# Designing a nanobody against a DUF2922 protein

The target is a DUF2922 domain-containing protein from Lactobacillales.

Target sequence: MKLTNNQIFAVNGVLSELVNEKLTGSFKFKLFKTKAELERAIEIVQKALEGVVDEEEVTEIAEQTQDLNIELLTEAELEPLPLSMAQLVLLQAIIKEGDK

Starting nanobody, numbered sequentially along the chain: QVQLVESGGGSVQAGGSLRLSCAASGNTDTIVQMGWFRQGPGKEREGVASIITFNGKTYYTDSVKGRFTISQDNAKNTIYLQMNSLKPEDTAMYFCAGSFTLGPHIIPPGEASYWGRGTQVTVSS

Predicted structure:
């Protein structure tokens, strides 16, 4: 799936806030794999920002997309978690919508 | 989770200097920008300075340009605000903030995900 670099940062930030929650075994492995893909993508952005001084280049990098191999989160997986509406909005790009 | 703890506040006379520190702990790798905000008596909280953690690029509000310098020490997960030529209008509670958002500007207040408790700066005439 494709995410902008700012979406990658936001999703990574929210998922890192969940690291201390009690999670099911399968969901923990799913989050571990998702975090690994996000961190790989963030390292690419760090390299792209080396030596960048122009505001326009910062904006362009923030809006660029990367392909990530991540499995969507389900509403059933998220429902027991104490997520705020703001956190859900930030996660929305990786949430599978539908019946569960 | 990230915790931000400010220090270095105090009272000085106009023309003086102070250096603020903000130590970050926890999952600090998630922070893309850090910055300083301030709130004076009866005023809204306003952005002062920000730094992109990845490359050290800085942004300042106009009223502090040339007087304040934001910097970082990534080995210590700490940012600083060197405040020179202080004026009475700089009197405020100063807050450290962290954001997941990359942009060529001071962090918008609505985009800050983490806030410190603040440190008071008082500048007397």
């Amino acid at each position: 799936m494709k995410l902008t670099n700012n979406q990658i940062f936001a999703v990574n930030g929210v998922l890192s806030e969940l690291v201390n929650e009690k999670l099911t075994g399968s969901f923990k492995f799913k989050l571990f794999k998702t975090k690994a893909e996000l961190e790989r993508a963030i390292e690419i952005v760090q390299k792209a920002l080396e030596g960048v001084v122009d505001e326009e280049e910062v904006t362009e990098i923030a809006e660029q997309t990367q392909d990530l191999n991540i499995e969507l989160l389900t509403e059933a997986e998220l429902e027991p978690l104490p997520l705020s509406m703001a956190q859900l909005v930030l996660l929305q790009a990786i949430i599978k919508e539908g019946d569960k | 989770q990230v915790q931000l703890v400010e220090s270095g506040g105090g009272s000085v006379q106009a023309g003086g200097s102070l250096r603020l520190s903000c130590a970050a702990s926890g999952n600090t790798d998630t922070i893309v920008q850090m910055g300083w905000f301030r709130q004076g008596p009866g005023k809204e909280r306003e952005g002062v300075a920000s730094i992109i953690t990845f490359n050290g690029k800085t942004y300042y509000t106009d009223s502090v340009k040339g007087r304040f310098t934001i910097s970082q020490d990534n080995a210590k997960n700490t940012i600083y605000l060197q405040m020179n030529s202080l004026k009475p209008e700089d009197t405020a509670m100063y807050f450290c903030a962290g954001s997941f958002t990359l942009g060529p500007h001071i962090i918008p207040p609505g985009e800050a995900s983490y806030w410190g408790r603040g440190t008071q700066v008082t500048v007397s005439s």

All structures and binding outcomes here are computer predictions, judged by how a model scores the interface, and none is measured.

## CDR1 and the flanking contacts

The first design changes T to A at position 30 and V to Q at position 32, both in the binder's CDR1 loop. T30 rests on target G13, and V32 on target F9. The modelled interface improves, and this design becomes the parent. A30 only grazes the target, while Q32 keeps the F9 contact and adds a hydrogen bond to target Q46. That bond, which valine's side chain cannot form, is a plausible source of the gain, although the substitutions are not tested separately.

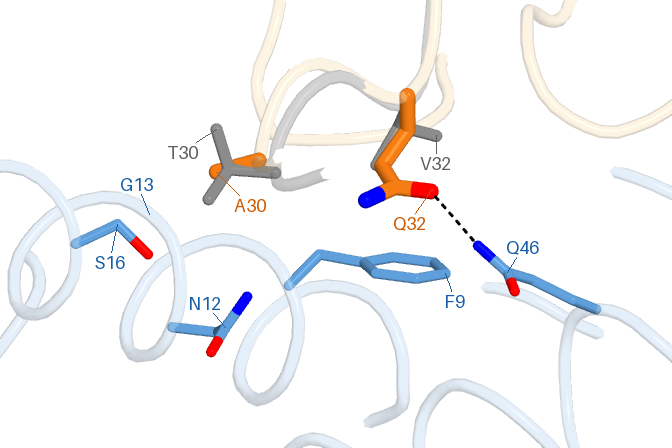
T to A at position 30 and V to Q at position 32, with old side chains in gray, new ones in orange and target F9, N12, G13, S16 and Q46 in blue. Each close-up shows one of several predicted models, with close polar atoms joined by dashes; the description keeps to bonds found in a majority of the models.

Next come A to L at position 30 and Y to D at position 59, in CDR2. A30 brushes target N12, G13 and S16, and Y59 lies against target E55. The modelled interaction gets weaker, so the parent stays. L30 packs against G13 and S16, but D59 places a negative charge beside the negative E55. Repulsion is a likely cost, as is the loss of the bond between binder Q32 and target Q46.

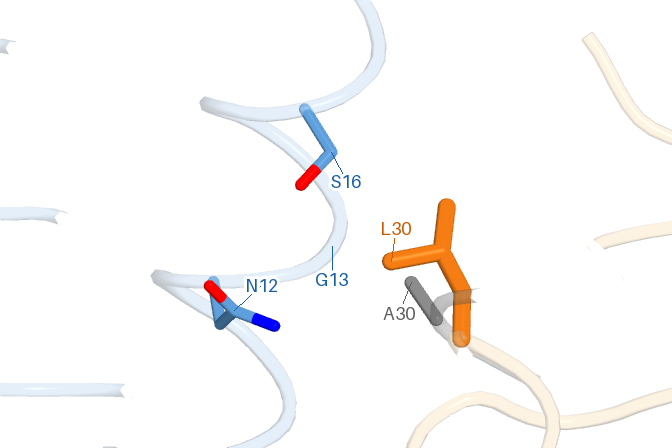
A to L at position 30, beside target N12, G13 and S16.

Another design changes Y to W at position 59 and Y to V at position 114, in CDR3. Y59 contacts target E55, and Y114 hydrogen-bonds to target E17. Predicted binding is essentially unchanged, and the parent is kept. W59 forms a hydrogen bond to E55, while V114 has no lasting contact. The gain may offset the loss, or neither position may matter much.

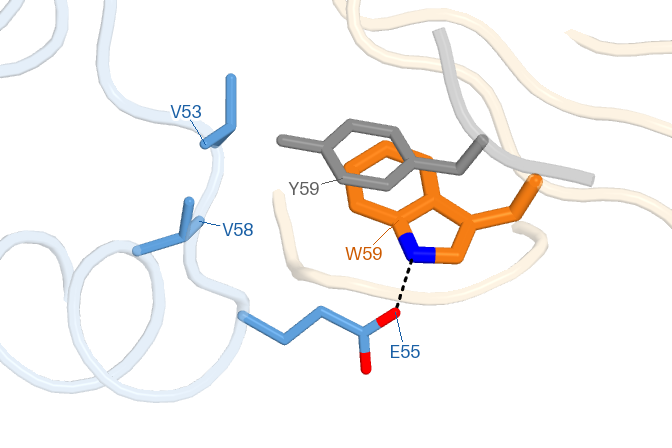
Y to W at position 59, near target V53, E55 and V58.

The following design changes I to L at position 31 and K to L at position 57. I31 makes no persistent contact, and K57, in CDR2, leans on target V53. This pair is predicted to strengthen binding, and both substitutions pass into the new parent. L31 remains off the target, and L57 keeps the V53 contact, where a hydrocarbon side chain probably suits valine better than a charged one does. Binder N27 also gains contacts with target G13 and E17, so an indirect effect of L31 on CDR1 is possible.

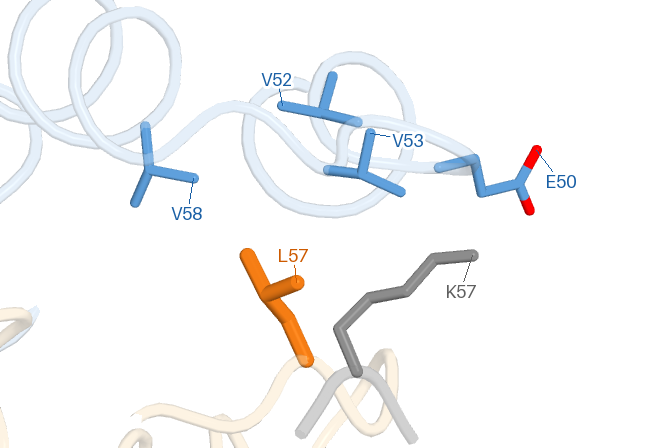
K to L at position 57, near target E50, V52, V53 and V58.

## CDR3 and its neighbors

Within CDR3, one design changes F to D at position 100 and T to Y at position 101. F100 covers target G13 and E17, and T101 sits against target N6 and A10. The modelled interface deteriorates sharply, and the parent stands. D100 makes only glancing contacts, Y101 keeps N6 alone, and binder Q32 loses its bond to target Q46. Glycine and alanine leave a shallow patch on the target helix, which a flat ring probably covers better than a small charged group.

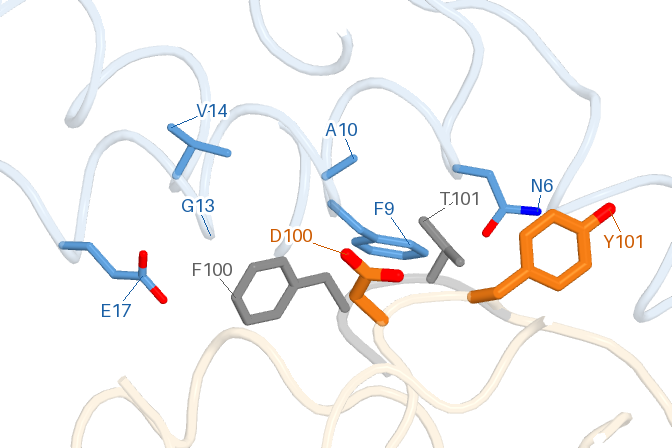
F to D at position 100 and T to Y at position 101, with target N6, F9, A10, G13, V14 and E17.

The next substitutions are F to G at position 54, in CDR2, and L to G at position 102. F54 packs against target Q46 and L49. L102 contacts target F9 and A62, and its backbone hydrogen-bonds to target N6. The change is computed to be highly unfavorable and is dropped. The model can no longer place the binder reliably. Glycine at both positions removes much nonpolar surface and may also loosen the loops.

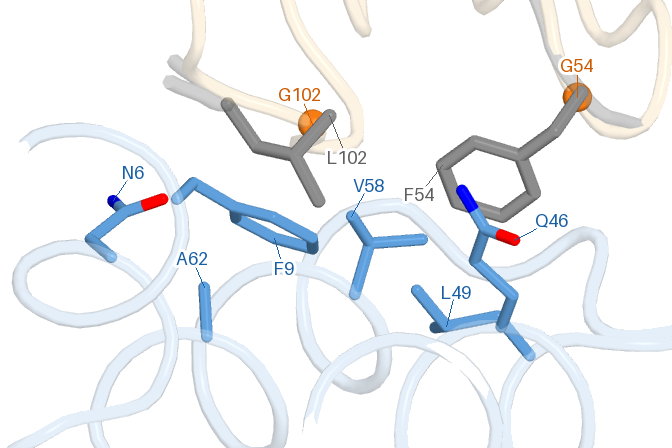
F to G at position 54 and L to G at position 102, laid onto the parent's pose with target N6, F9, Q46, L49, V58 and A62.

A further design changes Q to I at position 32 and H to S at position 105. Q32 touches target F9 and bonds to Q46, while H105 packs against target E55 and bonds to it through both backbone and side chain. The result is far inferior by the score, leaving the parent in place. I32 retains F9 but cannot make the Q46 bond, and S105 scarcely reaches E55. Either loss of hydrogen bonding could be responsible.

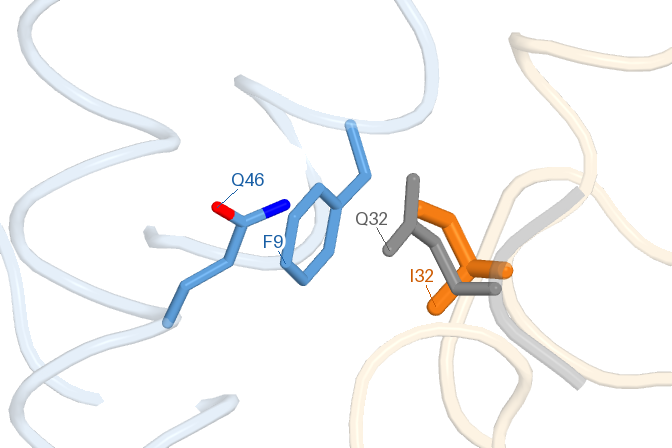
Q to I at position 32, beside target F9 and Q46.

Then T to G at position 101 is paired with H to P at position 105. In the parent, T101 contacts target N6 and A10, and H105 holds target E55. The pair is predicted to weaken binding and is not kept. Both new residues only skim the target. Glycine has no side chain to pack, and proline has neither a backbone NH nor a polar side chain to offer E55, which may explain the decline.

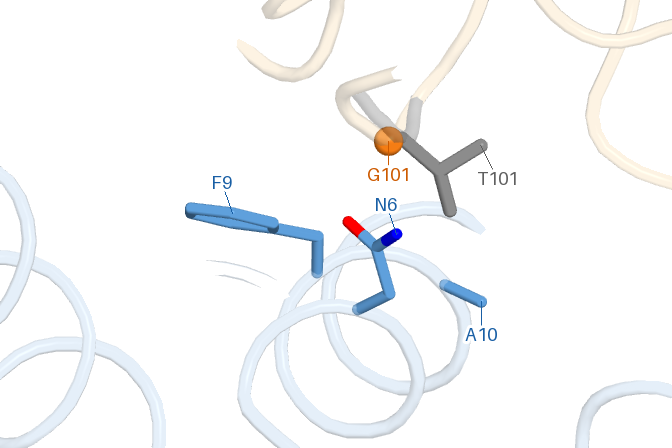
T to G at position 101, near target N6, F9 and A10.

Another CDR3 design changes F to Y at position 100 and L to E at position 102. F100 lies over target G13 and E17, and L102 packs against target F9 and A62. The modelled interaction gets much weaker, and the parent is retained. No dependable binding geometry emerges, so there are no new contacts to read. Burying glutamate among nonpolar residues would be costly, though the tyrosine hydroxyl may contribute too.

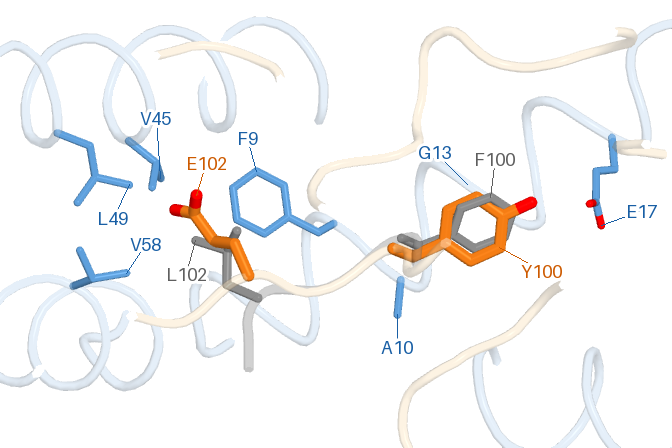
F to Y at position 100 and L to E at position 102, superimposed on the parent's pose with target F9, A10, G13, E17, L49 and V58.

## The surface around target F9 and G13

The next design combines Q to I at position 32 with F to V at position 54. Both original residues meet target Q46, with Q32 also touching F9 and F54 touching L49. The combination is computed to be unfavorable and is set aside. V54 keeps the partners of phenylalanine, whereas I32 again lacks the Q46 bond. That missing bond is a reasonable suspect, although binder N27 and I52 also lose contacts.

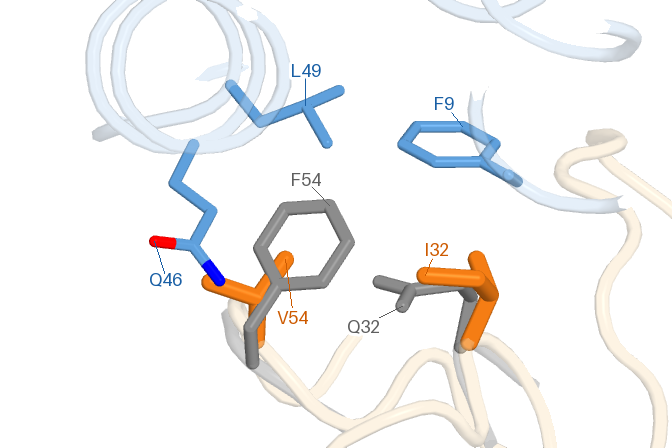
Q to I at position 32 and F to V at position 54, with target F9, Q46 and L49.

Two substitutions to valine follow, A to V at position 30 and L to V at position 102. A30 hardly reaches target G13, while L102 packs against target F9 and A62 and bonds to N6 through its backbone. This design is superior by the score and becomes the parent. V30 now packs on G13, and V102 gives up A62 but keeps F9 and N6. Binder F54 gains target F9, and binder F100 gains target A10 and L90. The valines may let these rings settle more closely, although neither can be credited alone.

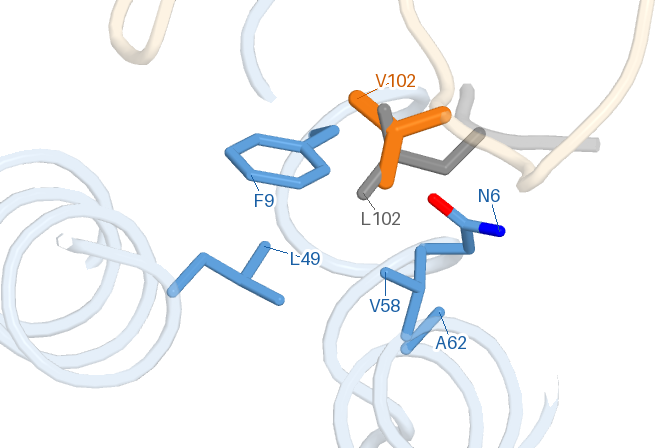
L to V at position 102, among target N6, F9, L49, V58 and A62.

From this parent, a design changes N to Y at position 27 and P to L at position 104. N27 hydrogen-bonds to the backbone of target S16, and P104 rests on target E55 and V58. Predicted binding weakens greatly, so neither is adopted. Y27 trades the hydrogen bond for contact with target V19, and L104 keeps only E55. Besides these losses, removing proline may relax a useful bend in CDR3.

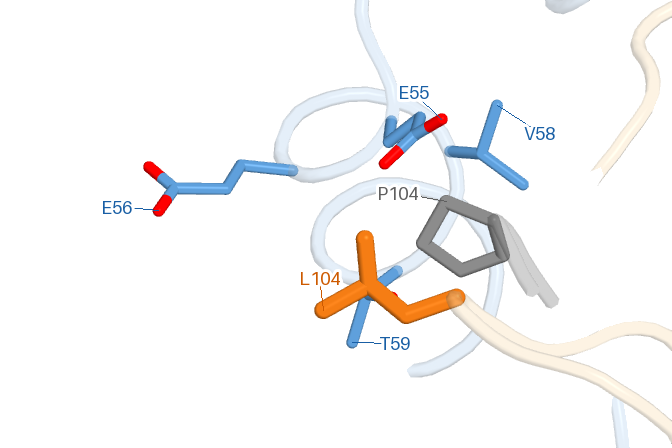
P to L at position 104, near target E55, E56, V58 and T59.

Next, Q to I at position 32 is joined by F to Y at position 100. Q32 bridges target F9 and Q46, and F100 covers target A10, G13 and L90. The modelled interface deteriorates markedly, and the parent stays. I32 keeps only F9, while Y100 holds the ring's contacts and adds target V14. More contact is evidently not enough: the Q46 bond is gone, and the hydroxyl may be poorly accommodated in nonpolar surroundings.

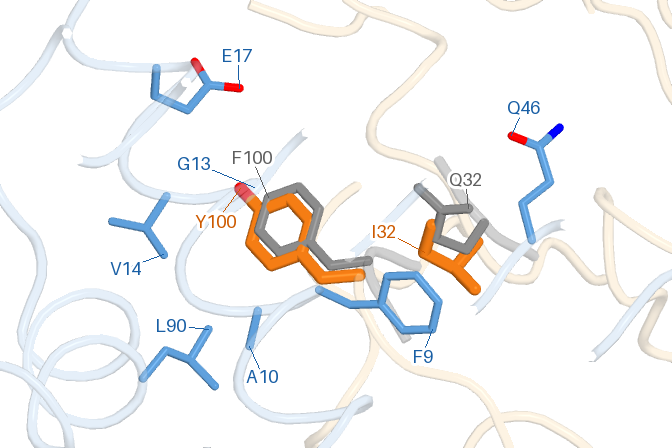
Q to I at position 32 and F to Y at position 100, with target F9, A10, G13, V14, E17, Q46 and L90.

Another design changes F to V at position 54 and V to I at position 102. F54 contacts target F9, Q46 and L49, while V102 contacts F9 and bonds to target N6. By the score it is level with the parent, which is kept. V54 loses F9, but I102 extends to target L49 and A62, perhaps compensating. Since valine is tolerated at 54 here, its earlier pairing with I32 more likely suffered from losing Q32.

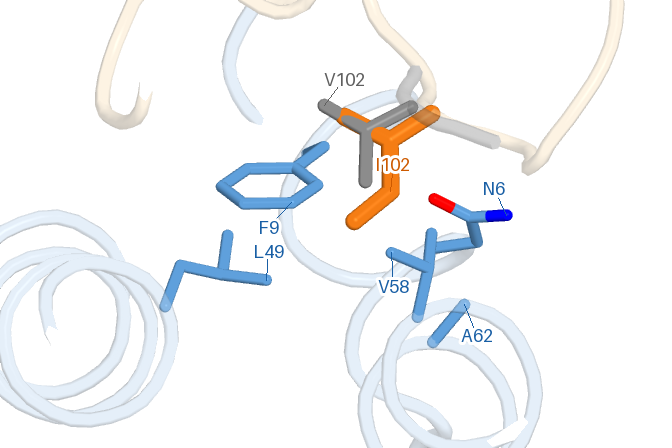
V to I at position 102, among target N6, F9, L49, V58 and A62.

The two phenylalanines are then replaced together, F to I at position 54 and F to G at position 100. F54 lies against target F9, Q46 and L49, and F100 against target A10, G13 and L90. The pair is computed to be strongly unfavorable and is discarded. I54 shifts to target L49 and E50, while G100 makes almost no contact. Given the tolerance for valine at 54, removing the ring at 100 is the likelier cause.

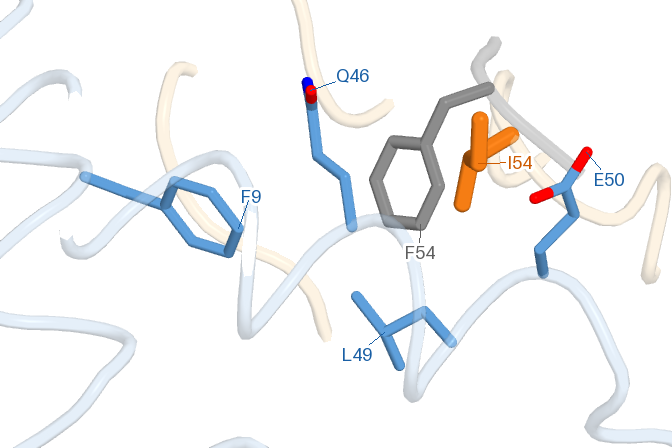
F to I at position 54, near target F9, Q46, L49 and E50.

In CDR1, a design changes N to G at position 27 and Q to L at position 32. N27 bonds to the backbone of target S16, and Q32 touches target F9 and bonds to Q46. The modelled interaction becomes far weaker, and the parent remains. G27 loses steady contact, and L32 keeps only F9. Binder F54 and V102 also lose F9, suggesting that the polar contacts help seat the neighboring loops.

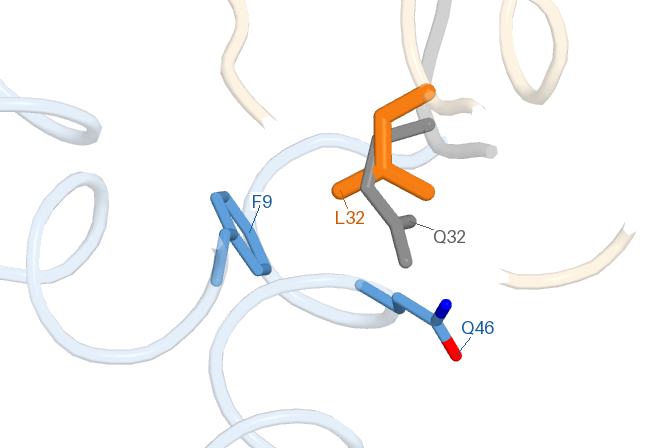
Q to L at position 32, beside target F9 and Q46.

## What the target wants from a binder

The best design carries V30, L31, Q32, L57 and V102. It is far superior to the start by the score, and its interface is predicted with confidence.

Final sequence: QVQLVESGGGSVQAGGSLRLSCAASGNTDVLQQMGWFRQGPGKEREGVASIITFNGLTYYTDSVKGRFTISQDNAKNTIYLQMNSLKPEDTAMYFCAGSFTVGPHIIPPGEASYWGRGTQVTVSS

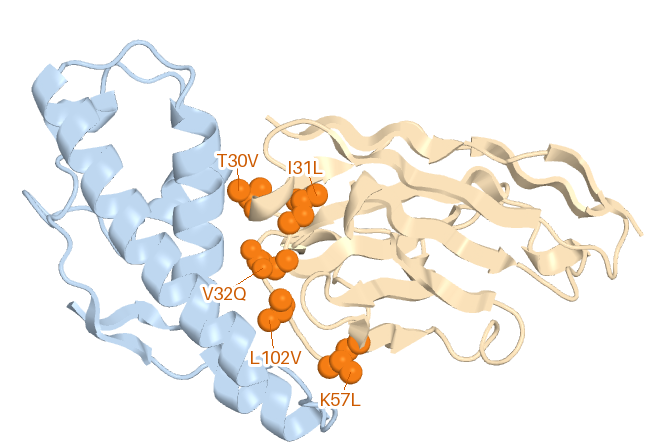
The final complex, with the target in pale blue, the binder in pale orange and side chains that differ from the start as orange spheres.

The predictions favor a nonpolar center with hydrogen bonds around it. Because substitutions come in pairs, each positional preference is an inference. In the binder, phenylalanine at 100 covers target A10, G13 and L90, and a branched aliphatic residue at 102 meets target F9 while its backbone bonds to N6. Glutamine at 32 both touches F9 and bonds to target Q46. Every design that replaces F100 or Q32 is predicted to bind more weakly.

Around these, the model favors valine at 30 against target G13, leucine at 57 against target V53, and a nonpolar residue at 54 against target L49, where valine can serve alongside I102. It also supports keeping binder N27 for the backbone of target S16, T101 for target N6, and P104 and H105 near target E55. The predictions argue against charge at 100 or 102, glycine in place of packing side chains, an acidic residue beside target E55, and trading the hydrogen bonds of N27 or Q32 for nonpolar bulk.